# Nanobody edits against a COQ10 START domain protein

The target is the coenzyme Q-binding protein COQ10 START domain-containing protein from Candidatus Melainabacteria bacterium.

Target sequence: MQRGILTSLAVGAIISASISAPQSAFAKCEKFPGVTDHITVQAEPRIVYECIRELRYKPGSNVKELRATDHEATLEEHFTDLPIVKTAKCTYVEKYTCDKEVAYKMVSSDKFKAFEGKWELNQLPGEKATDVSLQSFVLLDLPVPFLRQLTNTQTIKGVKERLAEVKKLAEAKATASAGTTK

Starting nanobody, numbered sequentially along the chain: QVQLQESGGGLVMTGGSLRLSCAVSGRNIRGLYIAWFRQAPGKEREFVSGMSWLSGSTYSADSVKDRFTISRDKTKNTVYLQMNSLKPEDTAVYYCAAVYAASLYNFYDPNKYDYWGQGTQVTVSS

Modelled complex:
């Protein structure tokens, strides 16, 4: 994993490596410490955005909604079958920007030191297709050598799975929606 | 677990209007797709109109889309079916049904819905 010099535009700004003070320019270039991946989805951003949000509530989800408005939700999630720690509980806030972004960040956890991420949706020019980006950073609160490398390996697998799940659902709904809308 | 309770059925004259209500309760109702189906005597259940709770996106069958409107009230956790210009062929038992939208790929198929209300009779007389 590189320091994210060419990090996706999903959440973290692509921070230019400009020099702006007597101090090192790298002191101003903040890189996303987690993993990022992309997928092209043959559906417009509105449909993709709806699917990302709906998937939080699928059957079998271990997510409990503590509070929710149209712009944000506070959620409690119980993770099971994790490597190393086996289980974790995490309370996080998820913030919504219609058709563009879903960002989440940990409030508290029994096992996590960090848990955050961002979905970012960019319509491909002139197409009913969306570039869907997901960034995810998970850090365990353990003094283990190579912890970041180990957790990033599992995190990227989860990111790829979630991107694929969104693609499958959104493309199916885009087909159905086109038939209904005309 | 999700529970659905219909109300608002009854007898109405041709050309009249009714509003059906479906009160929704249970876990994670914001993730639901909620639809109205109807079943006339001797016929199979057919899709009438449905909507995603979270997005508000709606779909209606061609036979009713210019006369029936589906809506929701988020403060009352209730879905409505406003039925206007009623005809005798609209006579049926109307059911409210629900399924988590993330599991729904074919919203026309009643076998894809996990939760059902008891039904409410709508009778349109000449």
């Amino acid at each position: 994993m590189q320091r994210g010099i060419l990090t996706s535009l999903a959440v973290g700004a692509i921070i230019s490596a400009s020099i702006s003070a007597p101090q090192s320019a790298f002191a101003k270039c903040e890189k996303f410490p987690g993993v990022t991946d992309h997928i092209t989805v043959q559906a417009e951003p509105r449909i993709v955005y709806e699917c990302i949000r709906e998937l939080r509530y699928k059957p079998g989800s271990n997510v409990k909604e503590l509070r929710a408005t149209d712009h944000e939700a506070t959620l409690e999630e119980h993770f099971t079958d994790l490597p190393i720690v086996k289980t974790a509980k995490c309370t996080y806030v998820e913030k919504y920007t219609c058709d563009k972004e879903v960002a989440y960040k940990m409030v508290s956890s029994d096992k996590f030191k960090a848990f955050e991420g961002k979905w970012e949706l960019n319509q491909l020019p002139g197409e009913k297709a969306t570039d869907v980006s997901l960034q995810s950073f998970v850090l365990l609160d353990l003094p283990v050598p190579f912890l970041r490398q180990l957790t990033n390996t599992q995190t990227i697998k989860g990111v790829k799975e979630r991107l694929a799940e969104v693609k499958k659902l959104a493309e199916a709904k885009a087909t159905a929606s086109a038939g209904t809308t005309k | 677990q999700v529970q659905l309770q219909e109300s608002g059925g009854g007898l109405v004259m041709t050309g009249g209007s009714l509003r059906l209500s479906c009160a929704v309760s249970g876990r994670n109702i914001r993730g639901l797709y909620i639809a109205w189906f109807r079943q006339a005597p001797g016929k199979e259940r057919e899709f009438v109109s449905g909507m995603s709770w979270l997005s508000g996106s709606t779909y209606s069958a061609d036979s009713v889309k210019d006369r029936f409107t589906i809506s929701r009230d988020k403060t009352k956790n209730t879905v409505y079916l406003q039925m206007n210009s009623l005809k005798p062929e609209d006579t049926a038992v109307y059911y409210c049904a629900a399924v988590y939208a993330a599991s729904l790929y074919n919203f026309y198929d009643p076998n894809k819905y996990d939760y059902w209300g008891q039904g409410t009779q709508v009778t349109v007389s000449s």

All structures and binding effects are computed rather than measured, and may be mistaken.

## CDR1 and its neighboring loops

Trial 1 makes Tyr33Ile in CDR1, where the tyrosine has no steady target contact. For binding, the edit is predicted to be neutral, so the starting design remains the parent sequence. Isoleucine finds no partner either. Elsewhere, binder Asn28 gains a hydrogen bond to the target's Lys58 backbone, and binder Ser52 loses one to target Glu54.

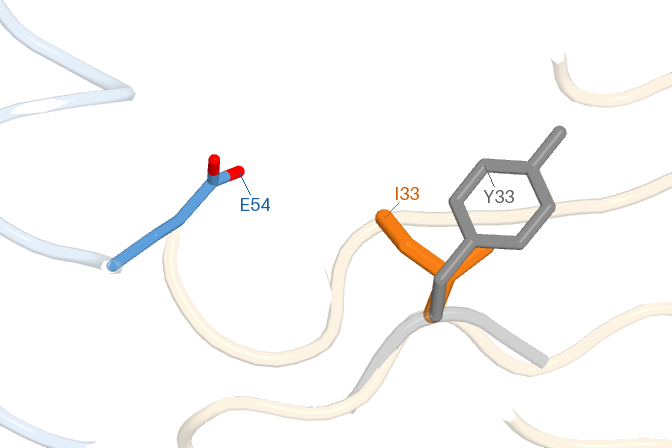
Tyr33Ile is shown with target Glu54, with the old side chain gray, the new one orange and the target blue. In every panel, a dashed line is a polar contact in that particular model; only those that persist from model to model count as bonds in the text.

Trial 2 combines Gly31Ala, Leu54Phe, Ser57Ala and Ser103Ala. In CDR2, Leu54 rests against target Arg53 and Glu54, and Ser57 hydrogen-bonds to target Glu50. Binder Gly31 and Ser103 graze target Tyr57 and Pro59, respectively. Predicted result against the parent sequence: far worse, not kept. No reliable binding pose emerges. Losing the serine hydroxyl may contribute, but no edit is isolated.

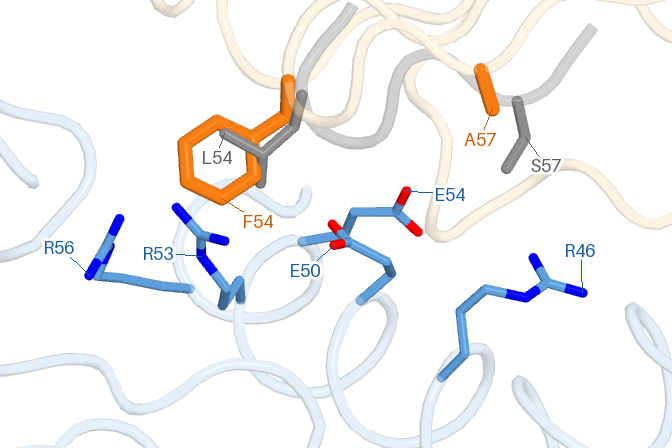
Leu54Phe and Ser57Ala are shown with target Glu50, Arg53 and Glu54.

Trial 3 tries Arg27Phe in CDR1, where arginine only brushes target Ser61. Binding holds steady, per the model, and the edit is dropped. Phenylalanine makes the same marginal contact, while a salt bridge from framework Lys74 to target Asp70 disappears at little apparent cost.

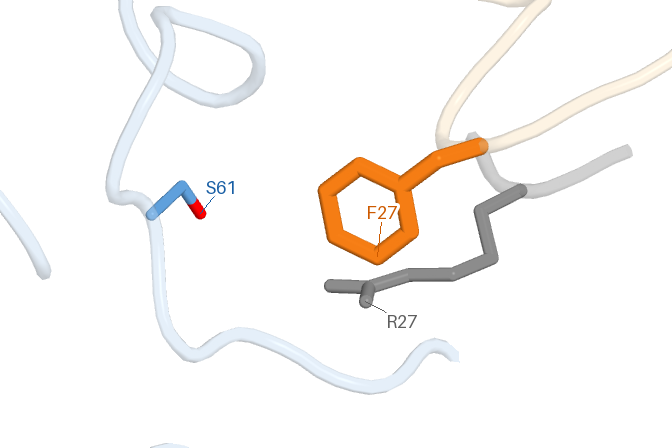
Arg27Phe is shown beside target Ser61.

Trial 4 combines Asn28Asp, Arg30Tyr, Ser57Tyr and Tyr105Arg. Binder Asn28 lies against target Tyr57, and binder Arg30 pairs with target Glu65 near the like-charged target Arg53. Binder Ser57 bonds to target Glu50, and binder Tyr105 covers target Leu169 and Ala172. All told, the variant is predicted to bind far more weakly and is set aside. It cannot be placed with confidence, perhaps because several contacts change at once.

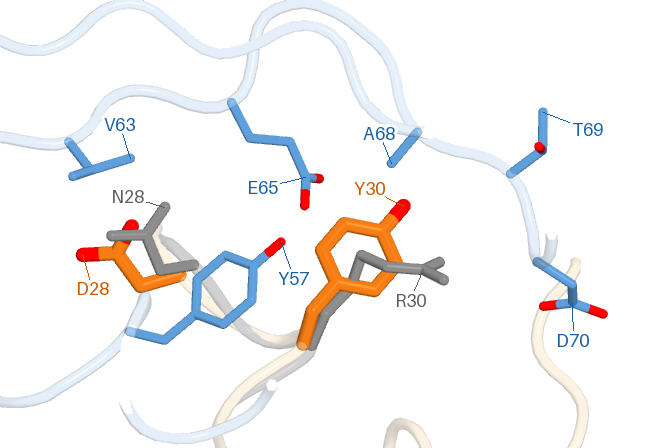
Arg30Tyr and Asn28Asp are laid onto the parent's pose near target Tyr57 and Glu65.

## The target's Pro59 loop and C-terminal helix

Trial 5 makes Tyr100Glu in CDR3, replacing a ring that sits against target Pro59. With this edit, the complex is expected to be far less stable, so tyrosine stays. No dependable pose is found. Aromatic rings pack well against proline, and a charged carboxylate is probably a poor substitute.

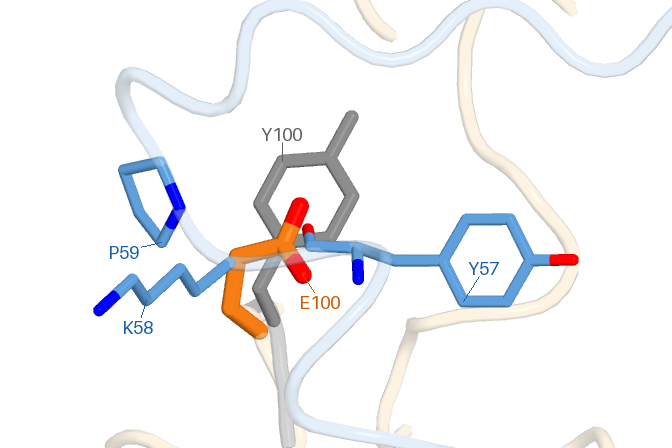
Tyr100Glu is laid onto the parent's pose by target Tyr57, Lys58 and Pro59.

Trial 6 makes Tyr59Val in CDR2, where tyrosine skims target Ser177 and Thr180. The predicted effect on binding is neutral, and the edit is not kept. Valine has no lasting contact, and binder Ser52 gains a hydrogen bond to target Glu50. The ring seems to contribute little in this pose.

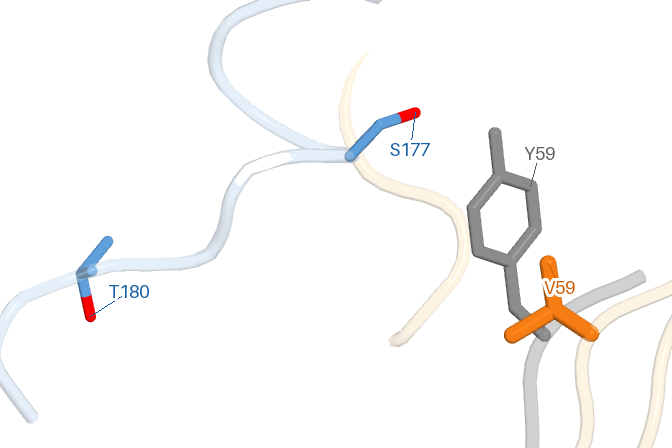
Tyr59Val is shown with target Ser177 and Thr180.

Trial 7 makes Ala102Gly in CDR3, removing a methyl group from a residue that meets target Leu55. Computed result against the parent sequence: equivalent, so alanine stays. Glycine lightly touches target Glu54, Leu55 and Leu169, suggesting that the firmer contact is dispensable.

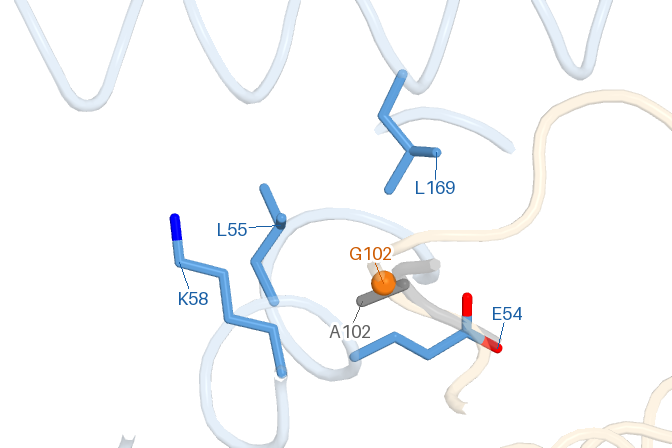
Ala102Gly is shown among target Glu54, Leu55, Lys58 and Leu169.

Trial 8 combines Arg30Asn, Tyr33Ile, Tyr105Ala and Asn106Asp. Binder Arg30 forms a salt bridge with target Glu65 but lies near target Arg53, and binder Tyr105 contacts target Leu169 and Ala172. The other two have no steady partner. Binding rises, per the model, and all four edits enter the parent sequence.

The pose shifts. Asn30 packs against target Tyr57 and hydrogen-bonds to target Glu65, while the other new residues make no lasting contact. Binder Arg27 and Asn28 gain hydrogen bonds to the target backbone at Pro59 and Lys58. Binder Lys74 loses its salt bridge, and binder Ala102 its packing against target Leu55. Relief of repulsion between the arginines may help, but no single edit can take the credit.

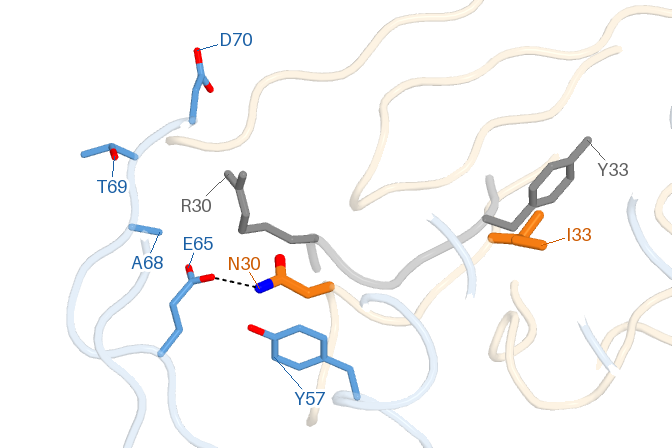
Arg30Asn and Tyr33Ile are shown with target Tyr57 and Glu65.

## The margins of CDR3 and CDR1

Trial 9 makes Lys112Glu, reversing a CDR3 charge that has no steady target contact. Overall, the variant is predicted to bind more strongly and becomes the parent sequence. Glutamate has no partner either, so the contacts do not explain the gain.

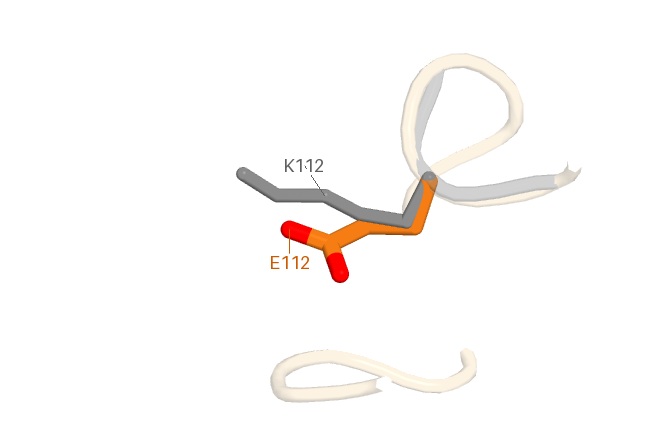
Lys112Glu is shown with the old binder laid onto the new pose.

Trial 10 makes Leu32Gly in CDR1, where leucine just reaches target Glu54. If the binder takes this edit, the complex is expected to be less stable, so leucine stays. Glycine makes no steady contact. Binder Arg27 and Asn28 lose bonds to the target backbone at Ser61 and Lys58, and Asn28 leaves target Tyr57. Binder Ser52 and Tyr108 gain bonds to target Glu54 and the target's Thr180 backbone. Glycine may loosen CDR1 enough to outweigh these additions.

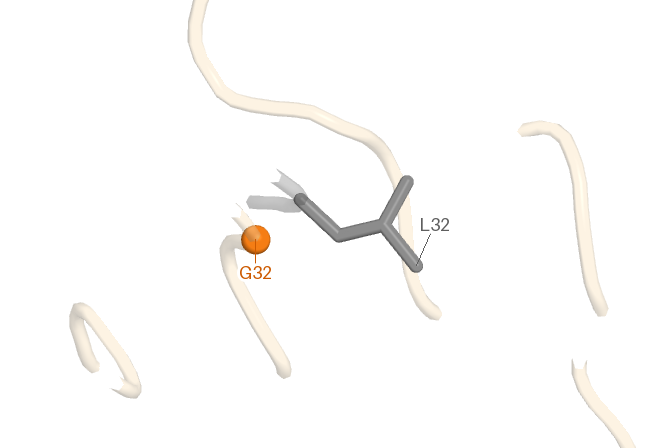
Leu32Gly is shown with no target residue close enough to draw.

Trial 11 makes Leu104Ile in CDR3, where leucine grazes target Lys168, Leu169 and Ala172. For binding, the edit is predicted to be beneficial, and it joins the parent sequence. Isoleucine only brushes target Leu169, but binder Tyr108 now rests against target Thr180. The benefit may be indirect, with the beta-branched side chain adjusting the loop's shape.

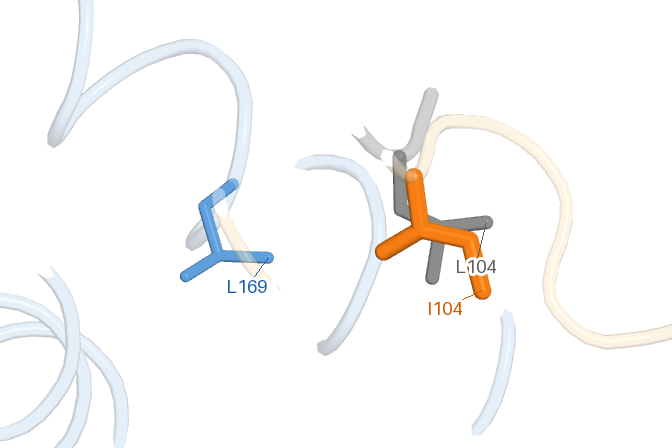
Leu104Ile is shown beside target Leu169.

Trial 12 makes Asn111Ser at a CDR3 position without a steady target partner. Modelled result against the parent sequence: equivalent, not kept. Serine is likewise unengaged, which may explain the tolerance.

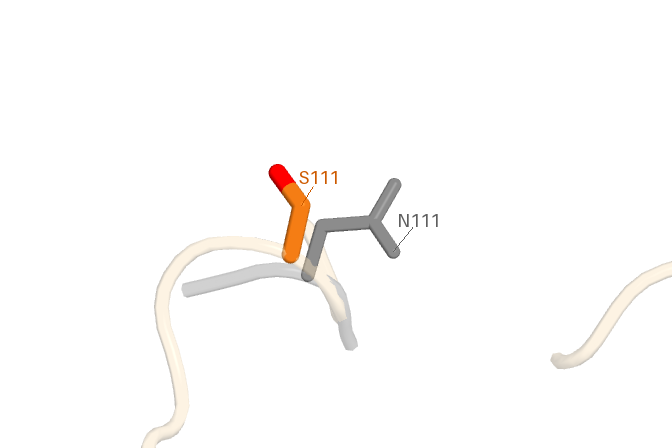
Asn111Ser is shown with no target residue in drawing range.

## Contacts along the target helices and Tyr57

Trial 13 tries Ala101Arg in CDR3, where alanine nestles against target Glu54 and Leu169. Binding drops sharply, per the model, and alanine stays. The variant has no trustworthy pose. Although arginine could in principle pair with the glutamate, the space probably cannot hold so long a side chain.

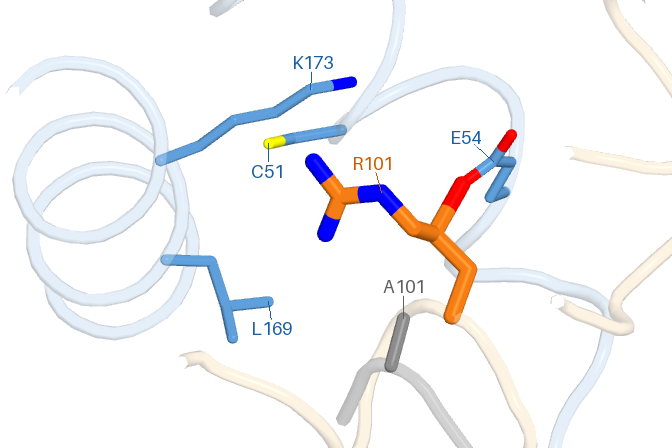
Ala101Arg is shown among target Cys51, Glu54, Leu169 and Lys173.

Trial 14 combines Tyr100Phe, Ile104Arg, Phe107Leu and Tyr108Phe in CDR3. Tyr100 contacts target Lys58 and Pro59, Ile104 skims target Leu169, and Phe107 covers target Ala172, Lys173 and Ala176. Tyr108 lies against target Ala176 and Thr180 and hydrogen-bonds to the Ala176 backbone. All told, predicted binding is far weaker, and none is kept.

Phe100 retains only target Pro59, Arg104 brings positive charge near target Lys173, Leu107 scarcely reaches target Ala176, and Phe108 still packs but lacks the hydrogen bond. Binder Asn28, Ser52 and Ala101 also lose contacts. Repulsion and poorer coverage of the helix are plausible causes, though the edits cannot be separated.

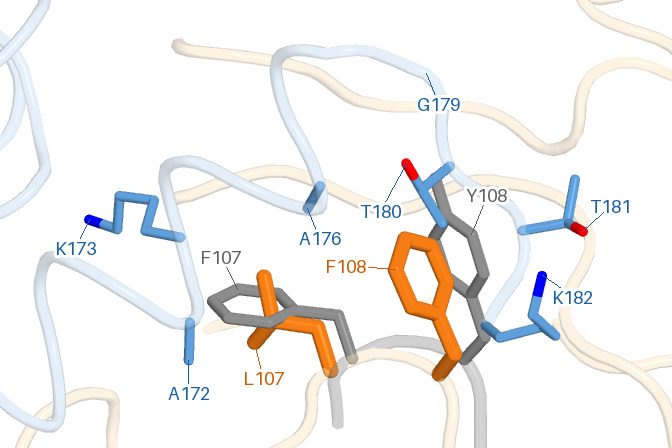
Tyr108Phe and Phe107Leu are shown with target Ala172, Lys173, Ala176 and Thr180.

Trial 15 combines Ser52Asn, Ser57Ala, Ile104Leu and Phe107Met. The two serines hydrogen-bond to target Lys173 and Glu50, respectively. Binder Ile104 grazes target Leu169, and binder Phe107 lies along the same helix. With these edits, the complex is expected to be far less stable, and the parent sequence stands. No convincing pose forms. Ile104Leu undoes an earlier gain, and changing the hydroxyls and the ring may add to the cost.

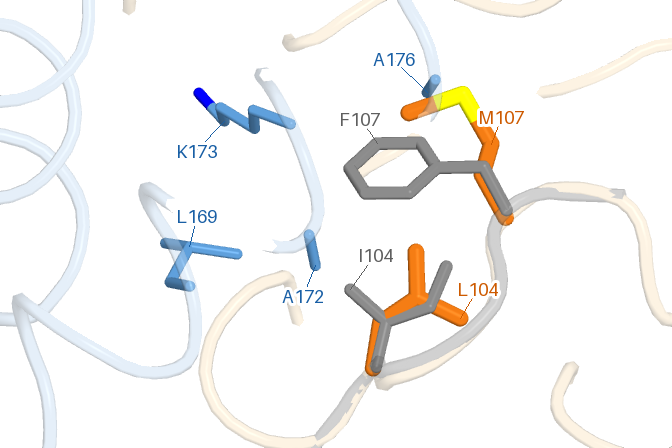
Phe107Met and Ile104Leu are laid onto the parent's pose near target Leu169, Ala172, Lys173 and Ala176.

Trial 16 makes Asn30Ser in CDR1, where asparagine leans on target Tyr57. For binding, the edit is predicted to be strongly detrimental and is dropped. Serine keeps that contact and hydrogen-bonds to target Glu65, but the pose shifts. Binder Ser52 and Ser55 lose bonds to target Lys173 and Glu50, and binder Tyr59 leaves target Ala176. These CDR2 losses probably outweigh a new backbone bond from binder Ala101 to target Lys173.

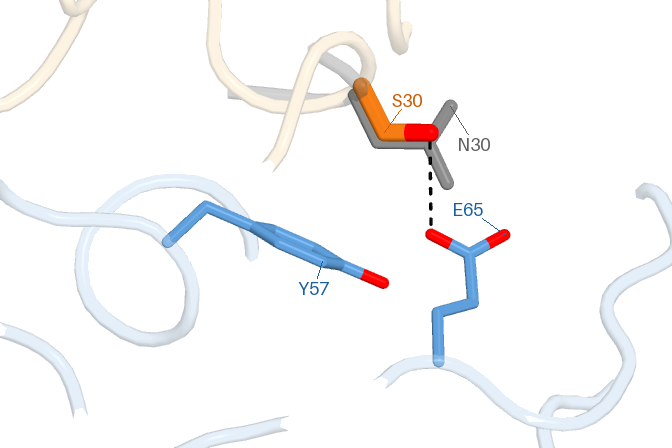
Asn30Ser is shown near target Tyr57 and Glu65, with the old binder laid onto the new pose.

## The whole interface

The best design comes from trial 11 and carries Arg30Asn, Tyr33Ile, Leu104Ile, Tyr105Ala, Asn106Asp and Lys112Glu. It is predicted to bind far better than the start, with a confidently modelled interface.

Final sequence: QVQLQESGGGLVMTGGSLRLSCAVSGRNINGLIIAWFRQAPGKEREFVSGMSWLSGSTYSADSVKDRFTISRDKTKNTVYLQMNSLKPEDTAVYYCAAVYAASIADFYDPNEYDYWGQGTQVTVSS

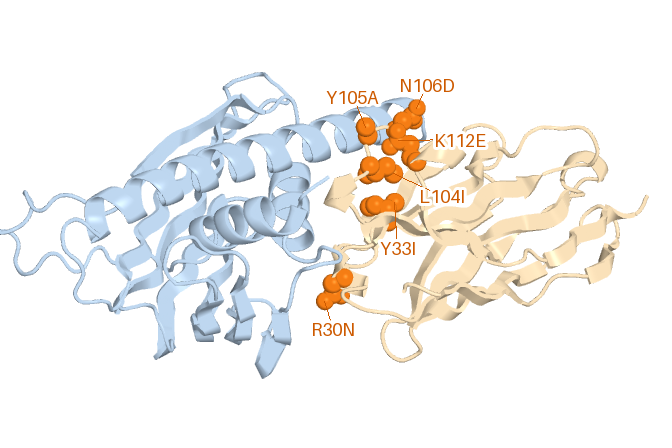
The final complex is shown with the target pale blue, the binder pale orange and the changed side chains as orange spheres.

The predictions favor a binder that holds the target's Tyr57 to Ser61 loop and both nearby helices. In CDR1, Arg27 and Asn28 bond to the loop's backbone, while Asn28 and Asn30 meet target Tyr57. Asparagine is preferred to serine at binder position 30. In CDR2, Leu54 covers target Arg53 and Glu54, and small hydroxyl residues at 52, 55 and 57 bond to target Lys173 and Glu50, though none of these four is tested alone.

In CDR3, the predictions favor tyrosine at 100 against target Pro59, a small residue at 101 and isoleucine over leucine at 104. Phe107 and Tyr108 supply aromatic cover for the helix around target Ala176, although they are tested only in combined edits. Glutamate is preferred to lysine at binder position 112, without an evident contact.

The changes to avoid in the binder are glutamate at 100, bulk at 101, glycine at 32 and, more tentatively, positive charge near target Arg53 or Lys173.